# Designing a minibinder for an HxlR family transcriptional regulator

The target is an HxlR family transcriptional regulator from Micrococcaceae.

Target sequence: MTQSPQLSFDTSVDGCPSRSVLRHATDRWTPHIVPVLANGPLRFTQLKKSVAGISSKVLTETLRSLQRDGLVSRHVDAAQMPVRVDYELTDLGRTLILPLGALRTWAETYAGDVLASRERFDTAHDSV

Starting binder sequence: PPVELPEPPEEIEIKILSYIFEYGLQEEVQELFEKLEKYANEGDKENSNKVIQELLEIVEKAEQ

All structures and outcomes here are computed by a structural model, so they are plausible predictions that no measurement has confirmed.

## F33I and I52M

The binder's Phe33, in helix 2, rests on target Leu98, Pro99 and Leu103, while its Ile52, in helix 3, meets target Trp106. What do F33I and I52M do?

The variant is predicted to bind far worse, and the starting design remains the current lead. It has no reliable placement on the target; losing the ring may leave a gap, though either substitution could be responsible.

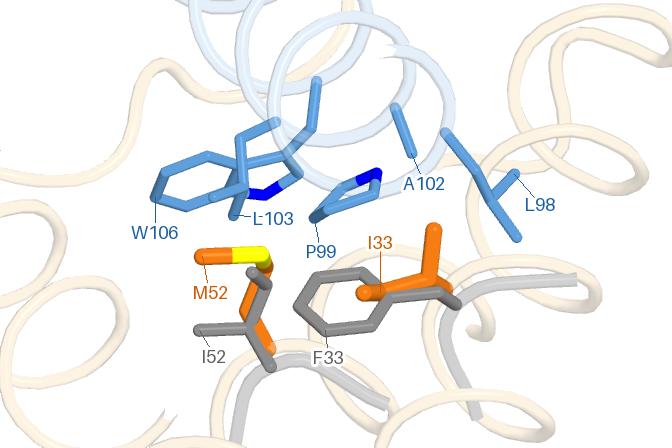
F33I and I52M overlaid on the earlier pose near target Pro99, Leu103 and Trp106, with old side chains gray, new ones orange and target residues blue. Dashes in these pictures mark polar contacts in a single prediction; some don't hold up in repeat predictions, and the text doesn't count them.

## I12M and E13R

In binder helix 1, Ile12 touches target Trp106 and Glu13 touches target Leu103. How do I12M and E13R fare?

Predicted binding is much worse, with no dependable pose, so both are dropped. The charge reversal or the more flexible methionine may unsettle this helix's fit.

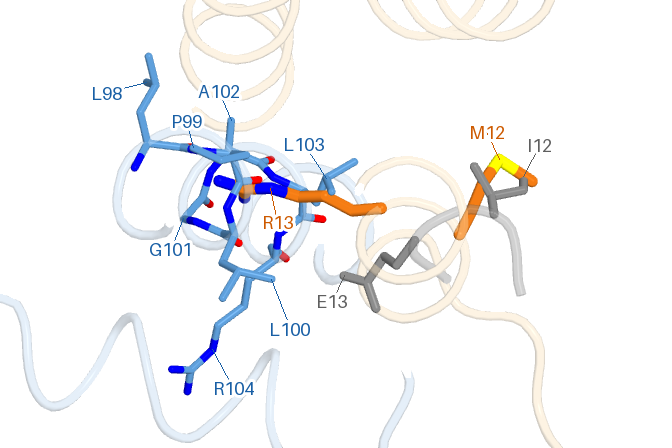
E13R and I12M overlaid on the earlier pose near target Leu100, Leu103 and Arg104.

## F33A and N41L

Binder Phe33 covers target Leu98, Pro99 and Leu103, while Asn41, further along helix 2, grazes target Thr105. What follows from F33A with N41L?

This pair is predicted to bind far worse and is discarded. Its placement is uncertain, but alanine probably cannot fill the space the ring occupied.

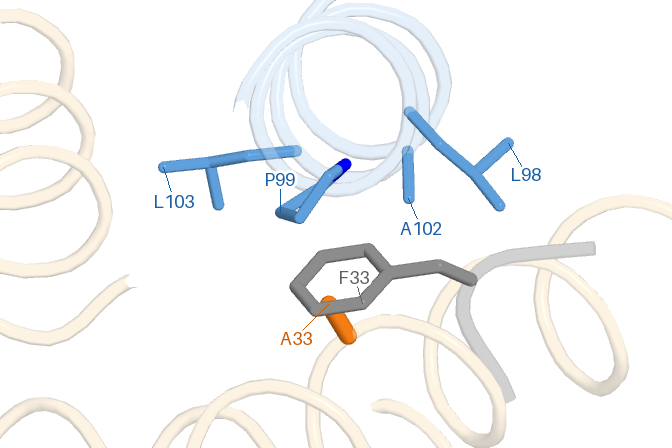
F33A beside target Leu98, Pro99, Ala102 and Leu103.

## L5F and I14Q

Leu5, in the binder's opening loop, lies against target Trp106 and Tyr110, and Ile14 in helix 1 brushes target Leu22. What happens with L5F and I14Q?

The variant is predicted to bind better and becomes the current lead. Phe5 keeps both aromatic partners, and Gln14 lightly touches target Pro31. The binder shifts, so its Lys45 now also packs against target Asp113 and its Ser18 leaves target Leu22. A broad ring may suit the aromatic patch better than leucine, but the substitutions are not tested separately.

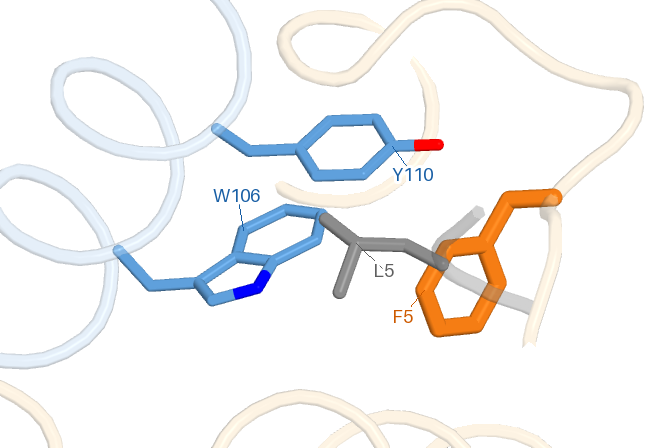
L5F beside target Trp106 and Tyr110.

## I16K and F33L

Binder Ile16, in helix 1, touches target Leu103, and binder Phe33 now contacts target Pro99 and Leu103. What is the effect of I16K and F33L?

Far worse binding is predicted, and neither is kept. No clear pose emerges; burying lysine's charge could be costly, as could shrinking Phe33.

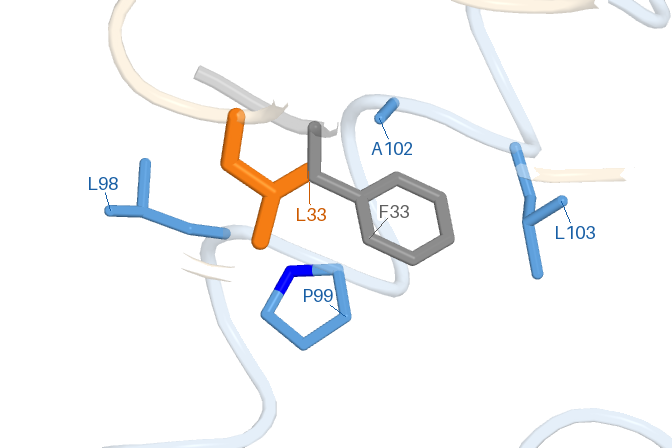
F33L beside target Pro99, Ala102 and Leu103.

## E4Q, Y23F and K45L

On the binder, loop residue Glu4 grazes target Tyr110, and Tyr23 in helix 1 has no consistent partner. Its Lys45, in helix 3, touches target Thr109 and forms a salt bridge with target Asp113. How do E4Q, Y23F and K45L perform?

They are predicted to bind much worse and are set aside. The pose is unresolved, but leucine cannot form the salt bridge, a plausible cause.

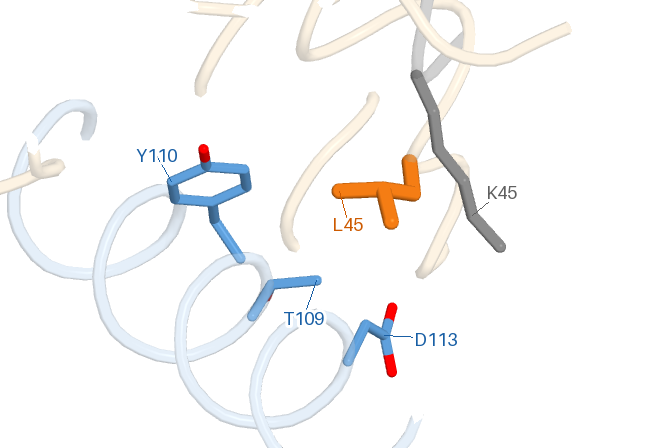
K45L beside target Thr109, Tyr110 and Asp113.

## F21Y and F33W

Phe21, in binder helix 1, leans on target Thr30, and binder Phe33 on target Pro99 and Leu103. What comes of enlarging both with F21Y and F33W?

The variant is expected to bind far worse, so the current lead stands. Crowding at either site is possible, though there is no trustworthy pose to show it.

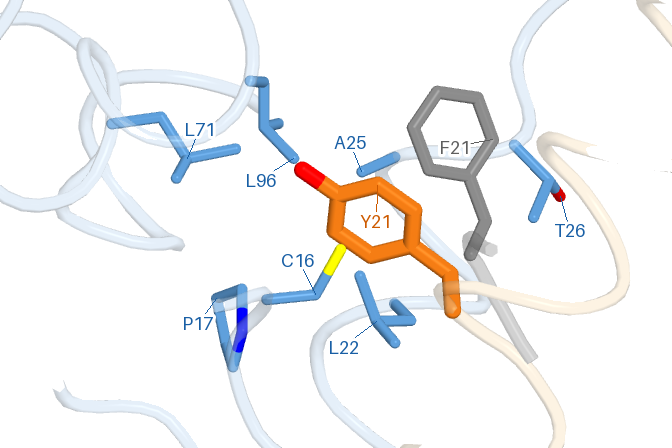
F21Y overlaid on the earlier pose near target Leu22, Thr26 and Leu71.

## I12F and K45N

Binder Ile12 sits against target Trp106, and binder Lys45 pairs with target Asp113. Where do I12F and K45N take the design?

Predicted binding becomes far worse, and both are dropped. The placement is unclear; neutral asparagine gives up the charge pair, and phenylalanine may crowd the tryptophan.

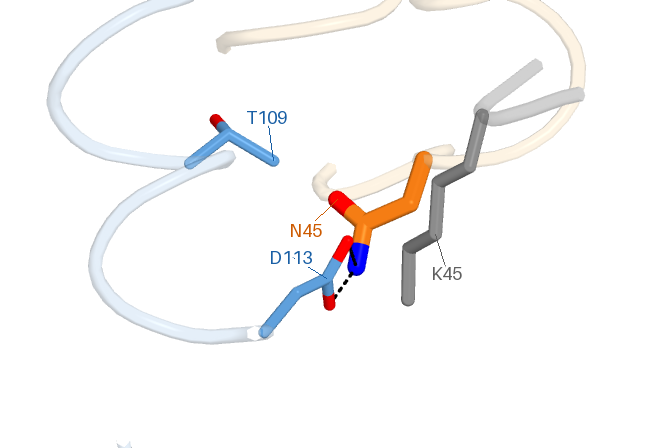
K45N beside target Thr109 and Asp113.

## Q26L, E37I and K45H

The binder's loop residue Gln26 has no regular contact, its Glu37 in helix 2 touches target Leu98, and its Lys45 reaches target Thr109 and Asp113. What about Q26L, E37I and K45H?

The trio is predicted to bind much worse and is not retained. It cannot be placed reliably. Histidine, shorter and mostly uncharged, is probably a poor substitute for lysine.

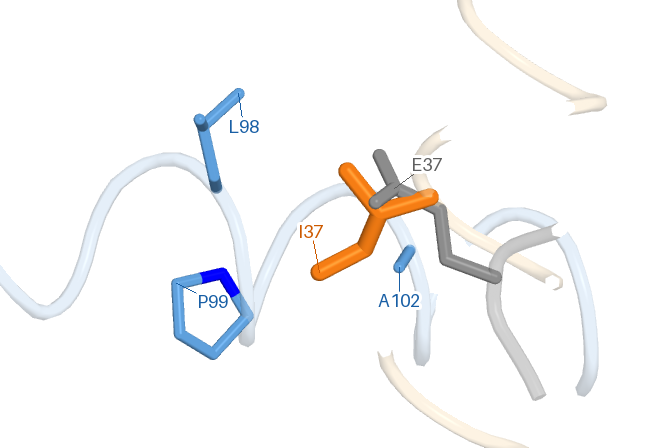
E37I beside target Leu98, Pro99 and Ala102.

## F21W and E22I

Binder Phe21 touches target Thr30, while its helix neighbor Glu22 skims target Gln3 and Arg23. How do F21W and E22I affect binding?

The prediction is far worse, with no settled pose, and the current lead stays. Extra hydrophobic bulk may be unsuitable near these polar target residues.

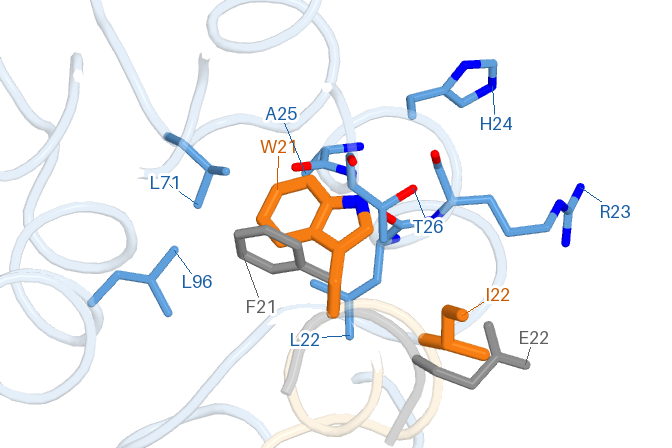
F21W and E22I overlaid on the earlier pose near target Leu22, Arg23 and Thr26.

## F5I and F21Y

Binder Phe5 lies on target Trp106 and Tyr110, and binder Phe21 on target Thr30. What do F5I and F21Y bring?

Together they are predicted to bind far worse, so neither is adopted. The contacts are uncertain, but isoleucine, branched near the backbone, may fit the aromatic patch less well than leucine or phenylalanine. Tyr21 could equally be responsible.

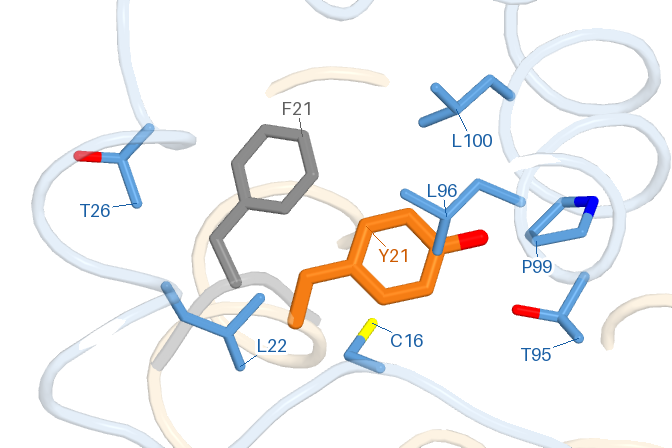
F21Y overlaid on the earlier pose near target Leu22, Thr26 and Leu96.

## L36I and A40G

In binder helix 2, Leu36 nestles among target Ala102, Leu103 and Trp106, and Ala40 meets target Thr105. What results from L36I and A40G?

Much worse binding is predicted, and the pair is discarded. No convincing pose appears. Both residues favor helices less than those they replace, and the altered branching may disturb packing.

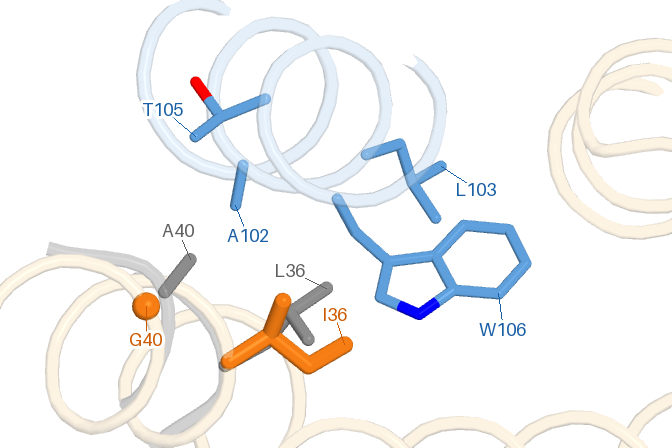
L36I and A40G overlaid on the earlier pose near target Ala102, Leu103, Thr105 and Trp106.

## F21T and A40T

Binder Phe21 and Ala40 touch target Thr30 and Thr105, respectively. How does the design respond to F21T and A40T?

It is predicted to bind about as well as before, and the current lead is retained. Thr21 hydrogen-bonds to target Arg23, while Thr40 touches target Thr105 and Trp106. In the shifted pose, binder Gln14 meets target Arg28, binder Ser18 hydrogen-bonds to target Asp27, and binder Glu22 forms a salt bridge with target Arg23. These gains may offset the lost ring, which appears dispensable at position 21.

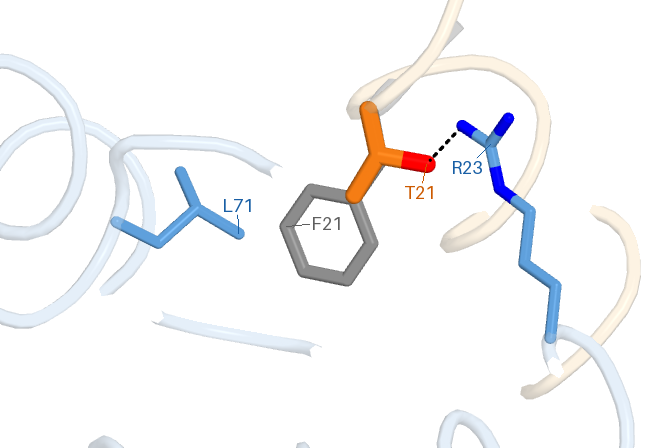
F21T near target Arg23 and Leu71, with the old binder overlaid on the new pose.

## F33Y, E37Q and S48I

Binder Phe33 and Glu37 together cover target Leu98, Pro99 and Leu103, while Ser48 in binder helix 3 grazes target Trp106. What do F33Y, E37Q and S48I do?

This variant is predicted to bind far worse and is dropped. Its pose is unreliable, but tyrosine's hydroxyl may be unwelcome on the nonpolar patch.

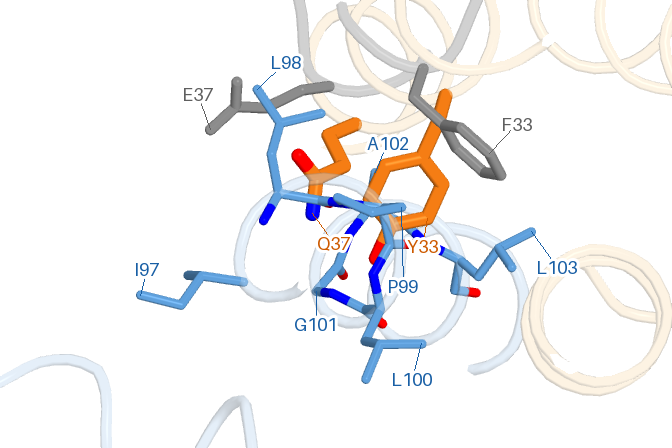
F33Y and E37Q overlaid on the earlier pose near target Leu98, Pro99 and Leu103.

## L25E and F33Y

The binder's loop residue Leu25 joins its Phe33 against target Pro99. How does L25E fare alongside F33Y?

Binding is predicted to be much worse, leaving the current lead in place. No firm placement is found; both substitutions add polarity where hydrophobic contact seems preferred.

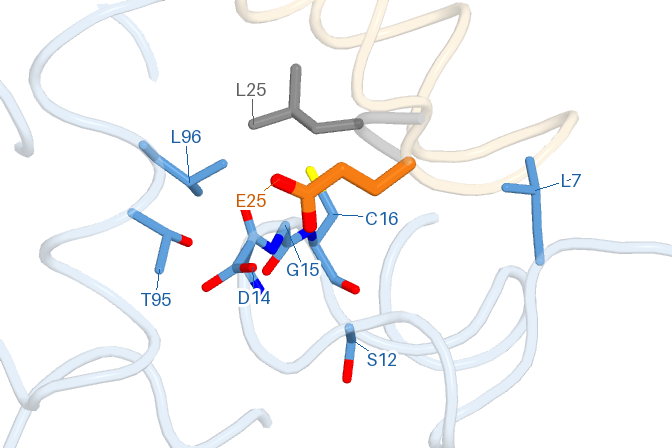
L25E overlaid on the earlier pose near target Cys16, Thr95 and Leu96.

## F21Y and Y23F

Binder Phe21 contacts target Thr30, whereas binder Tyr23 lacks a stable partner. What if F21Y and Y23F exchange their side chains?

The exchange is predicted to bind far worse and is not kept. With no dependable pose, the contacts do not explain why.

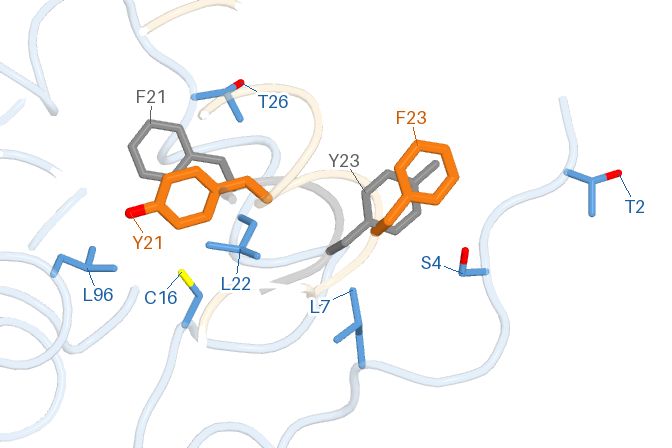
F21Y and Y23F overlaid on the earlier pose near target Cys16, Leu22 and Thr26.

## F21Y and Q30E

Gln30, in binder helix 2, makes no lasting target contact, while binder Phe21 rests on target Thr30. What follows from F21Y with Q30E?

Predicted binding is again far worse, the pose is uncertain, and the current lead holds. Every variant containing Tyr21 has fared poorly, which casts suspicion on it without isolating it.

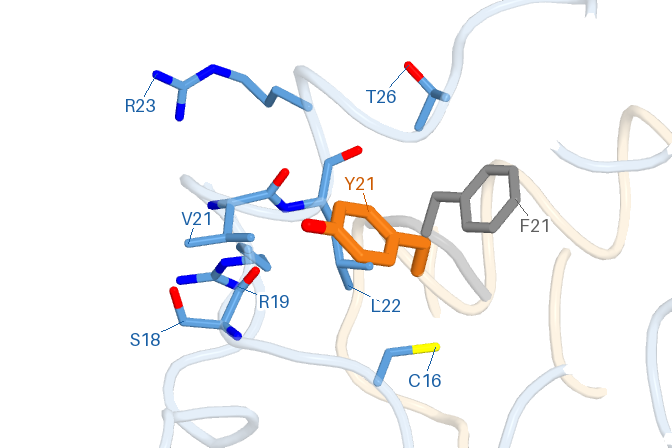
F21Y overlaid on the earlier pose near target Leu22, Arg23 and Thr26.

## F21R and I52V

Binder Phe21 meets target Thr30, and binder Ile52 meets target Trp106. What is the effect of F21R and I52V?

This pair is predicted to bind better and is carried into the current lead. Arg21 forms salt bridges with target Asp27 and Asp69, lies against target Arg23, and hydrogen-bonds to target Thr26 and Ser65, including the serine's backbone. Val52 still touches target Trp106. Binder Leu17 gains contact with target Asp27, and binder Glu22 forms a salt bridge with target Arg23. Matching the acidic site with a positive charge probably helps, although valine may contribute.

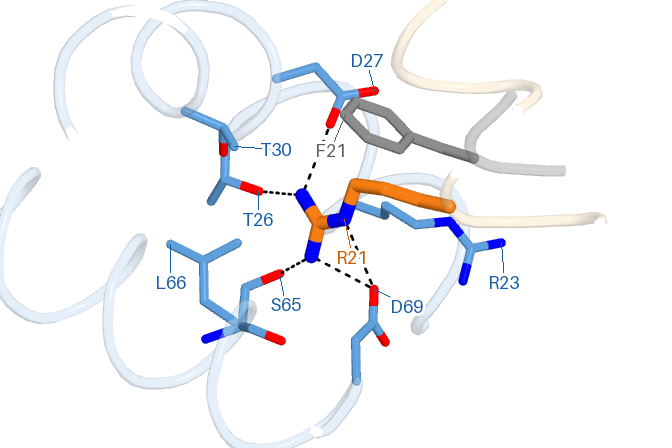
F21R among target Arg23, Thr26, Asp27, Ser65 and Asp69.

## P9A, Q14A and R21K

In binder helix 1, Pro9 touches target Trp106, Ala107, Tyr110 and Ala111, Gln14 touches target Arg28, and Arg21 bridges target Asp27 and Asp69. How do P9A, Q14A and R21K fare?

Better binding is predicted, making this variant the current lead. Ala9 retains target Trp106 and Ala107, and Ala14 meets target Asp27. Lys21 keeps the salt bridges but loses arginine's hydrogen bonds and sits near the like charge of target Arg23. Binder Glu10 gains packing and a salt bridge with target Arg28, and binder Glu11 hydrogen-bonds to target His24, while binder Glu22 loses its salt bridge. The small, helix-friendly alanines may let helix 1 settle more favorably, but no single substitution can be credited.

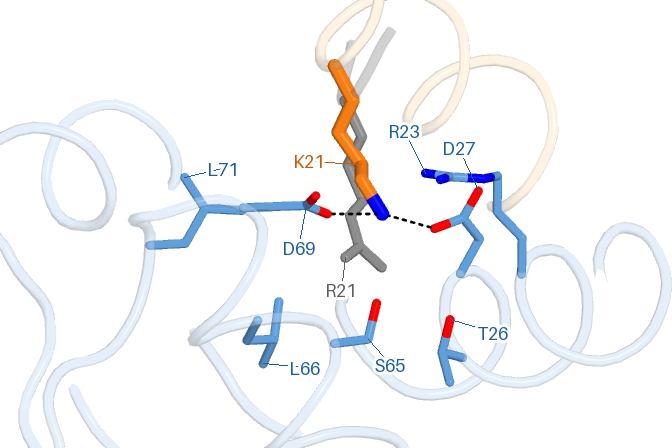
R21K among target Arg23, Asp27, Ser65 and Asp69.

## The resulting design

This last variant is the best overall. It differs from the start by L5F, P9A, I14A, F21K and I52V, and is predicted to bind far better, with a confidently modelled interface.

Final binder sequence: PPVEFPEPAEEIEAKILSYIKEYGLQEEVQELFEKLEKYANEGDKENSNKVVQELLEIVEKAEQ

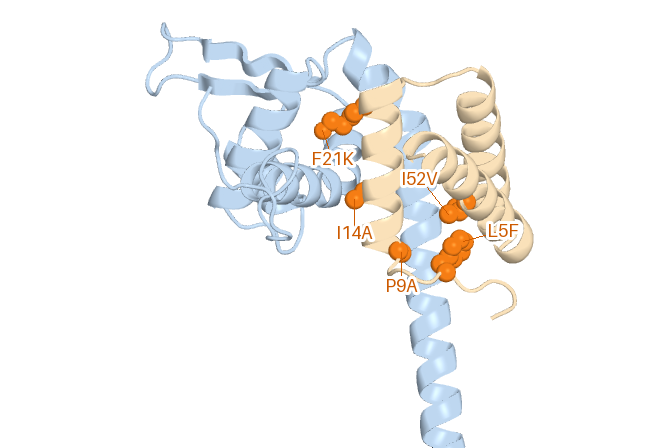
The final complex, with the target pale blue, the binder pale orange and side chains that differ from the start as orange spheres.

## What this target wants from a binder

The predictions favor hydrophobic coverage of the target helix carrying Pro99, Leu103, Trp106 and Tyr110. Binder Phe5, Ala9, Ile12, Leu36 and Val52 gather around the tryptophan, and binder Asn49 hydrogen-bonds to it. Binder Ile16, Leu25 and Phe33 cover the stretch around target Pro99 and Leu103.

Around this core, they favor complementary charges: lysine or arginine at binder position 21 for target Asp27 and Asp69, binder Lys45 for target Asp113, and binder Glu10 and Glu13 for target Arg28 and Arg104, respectively.

They disfavor replacing binder Phe33 or Lys45, placing tyrosine or tryptophan at position 21, and adding charge at positions 16 or 25. Variants altering binder Ile12 or Leu36 also fare poorly. Because every variant combines substitutions, these preferences remain inferences from the overall pattern.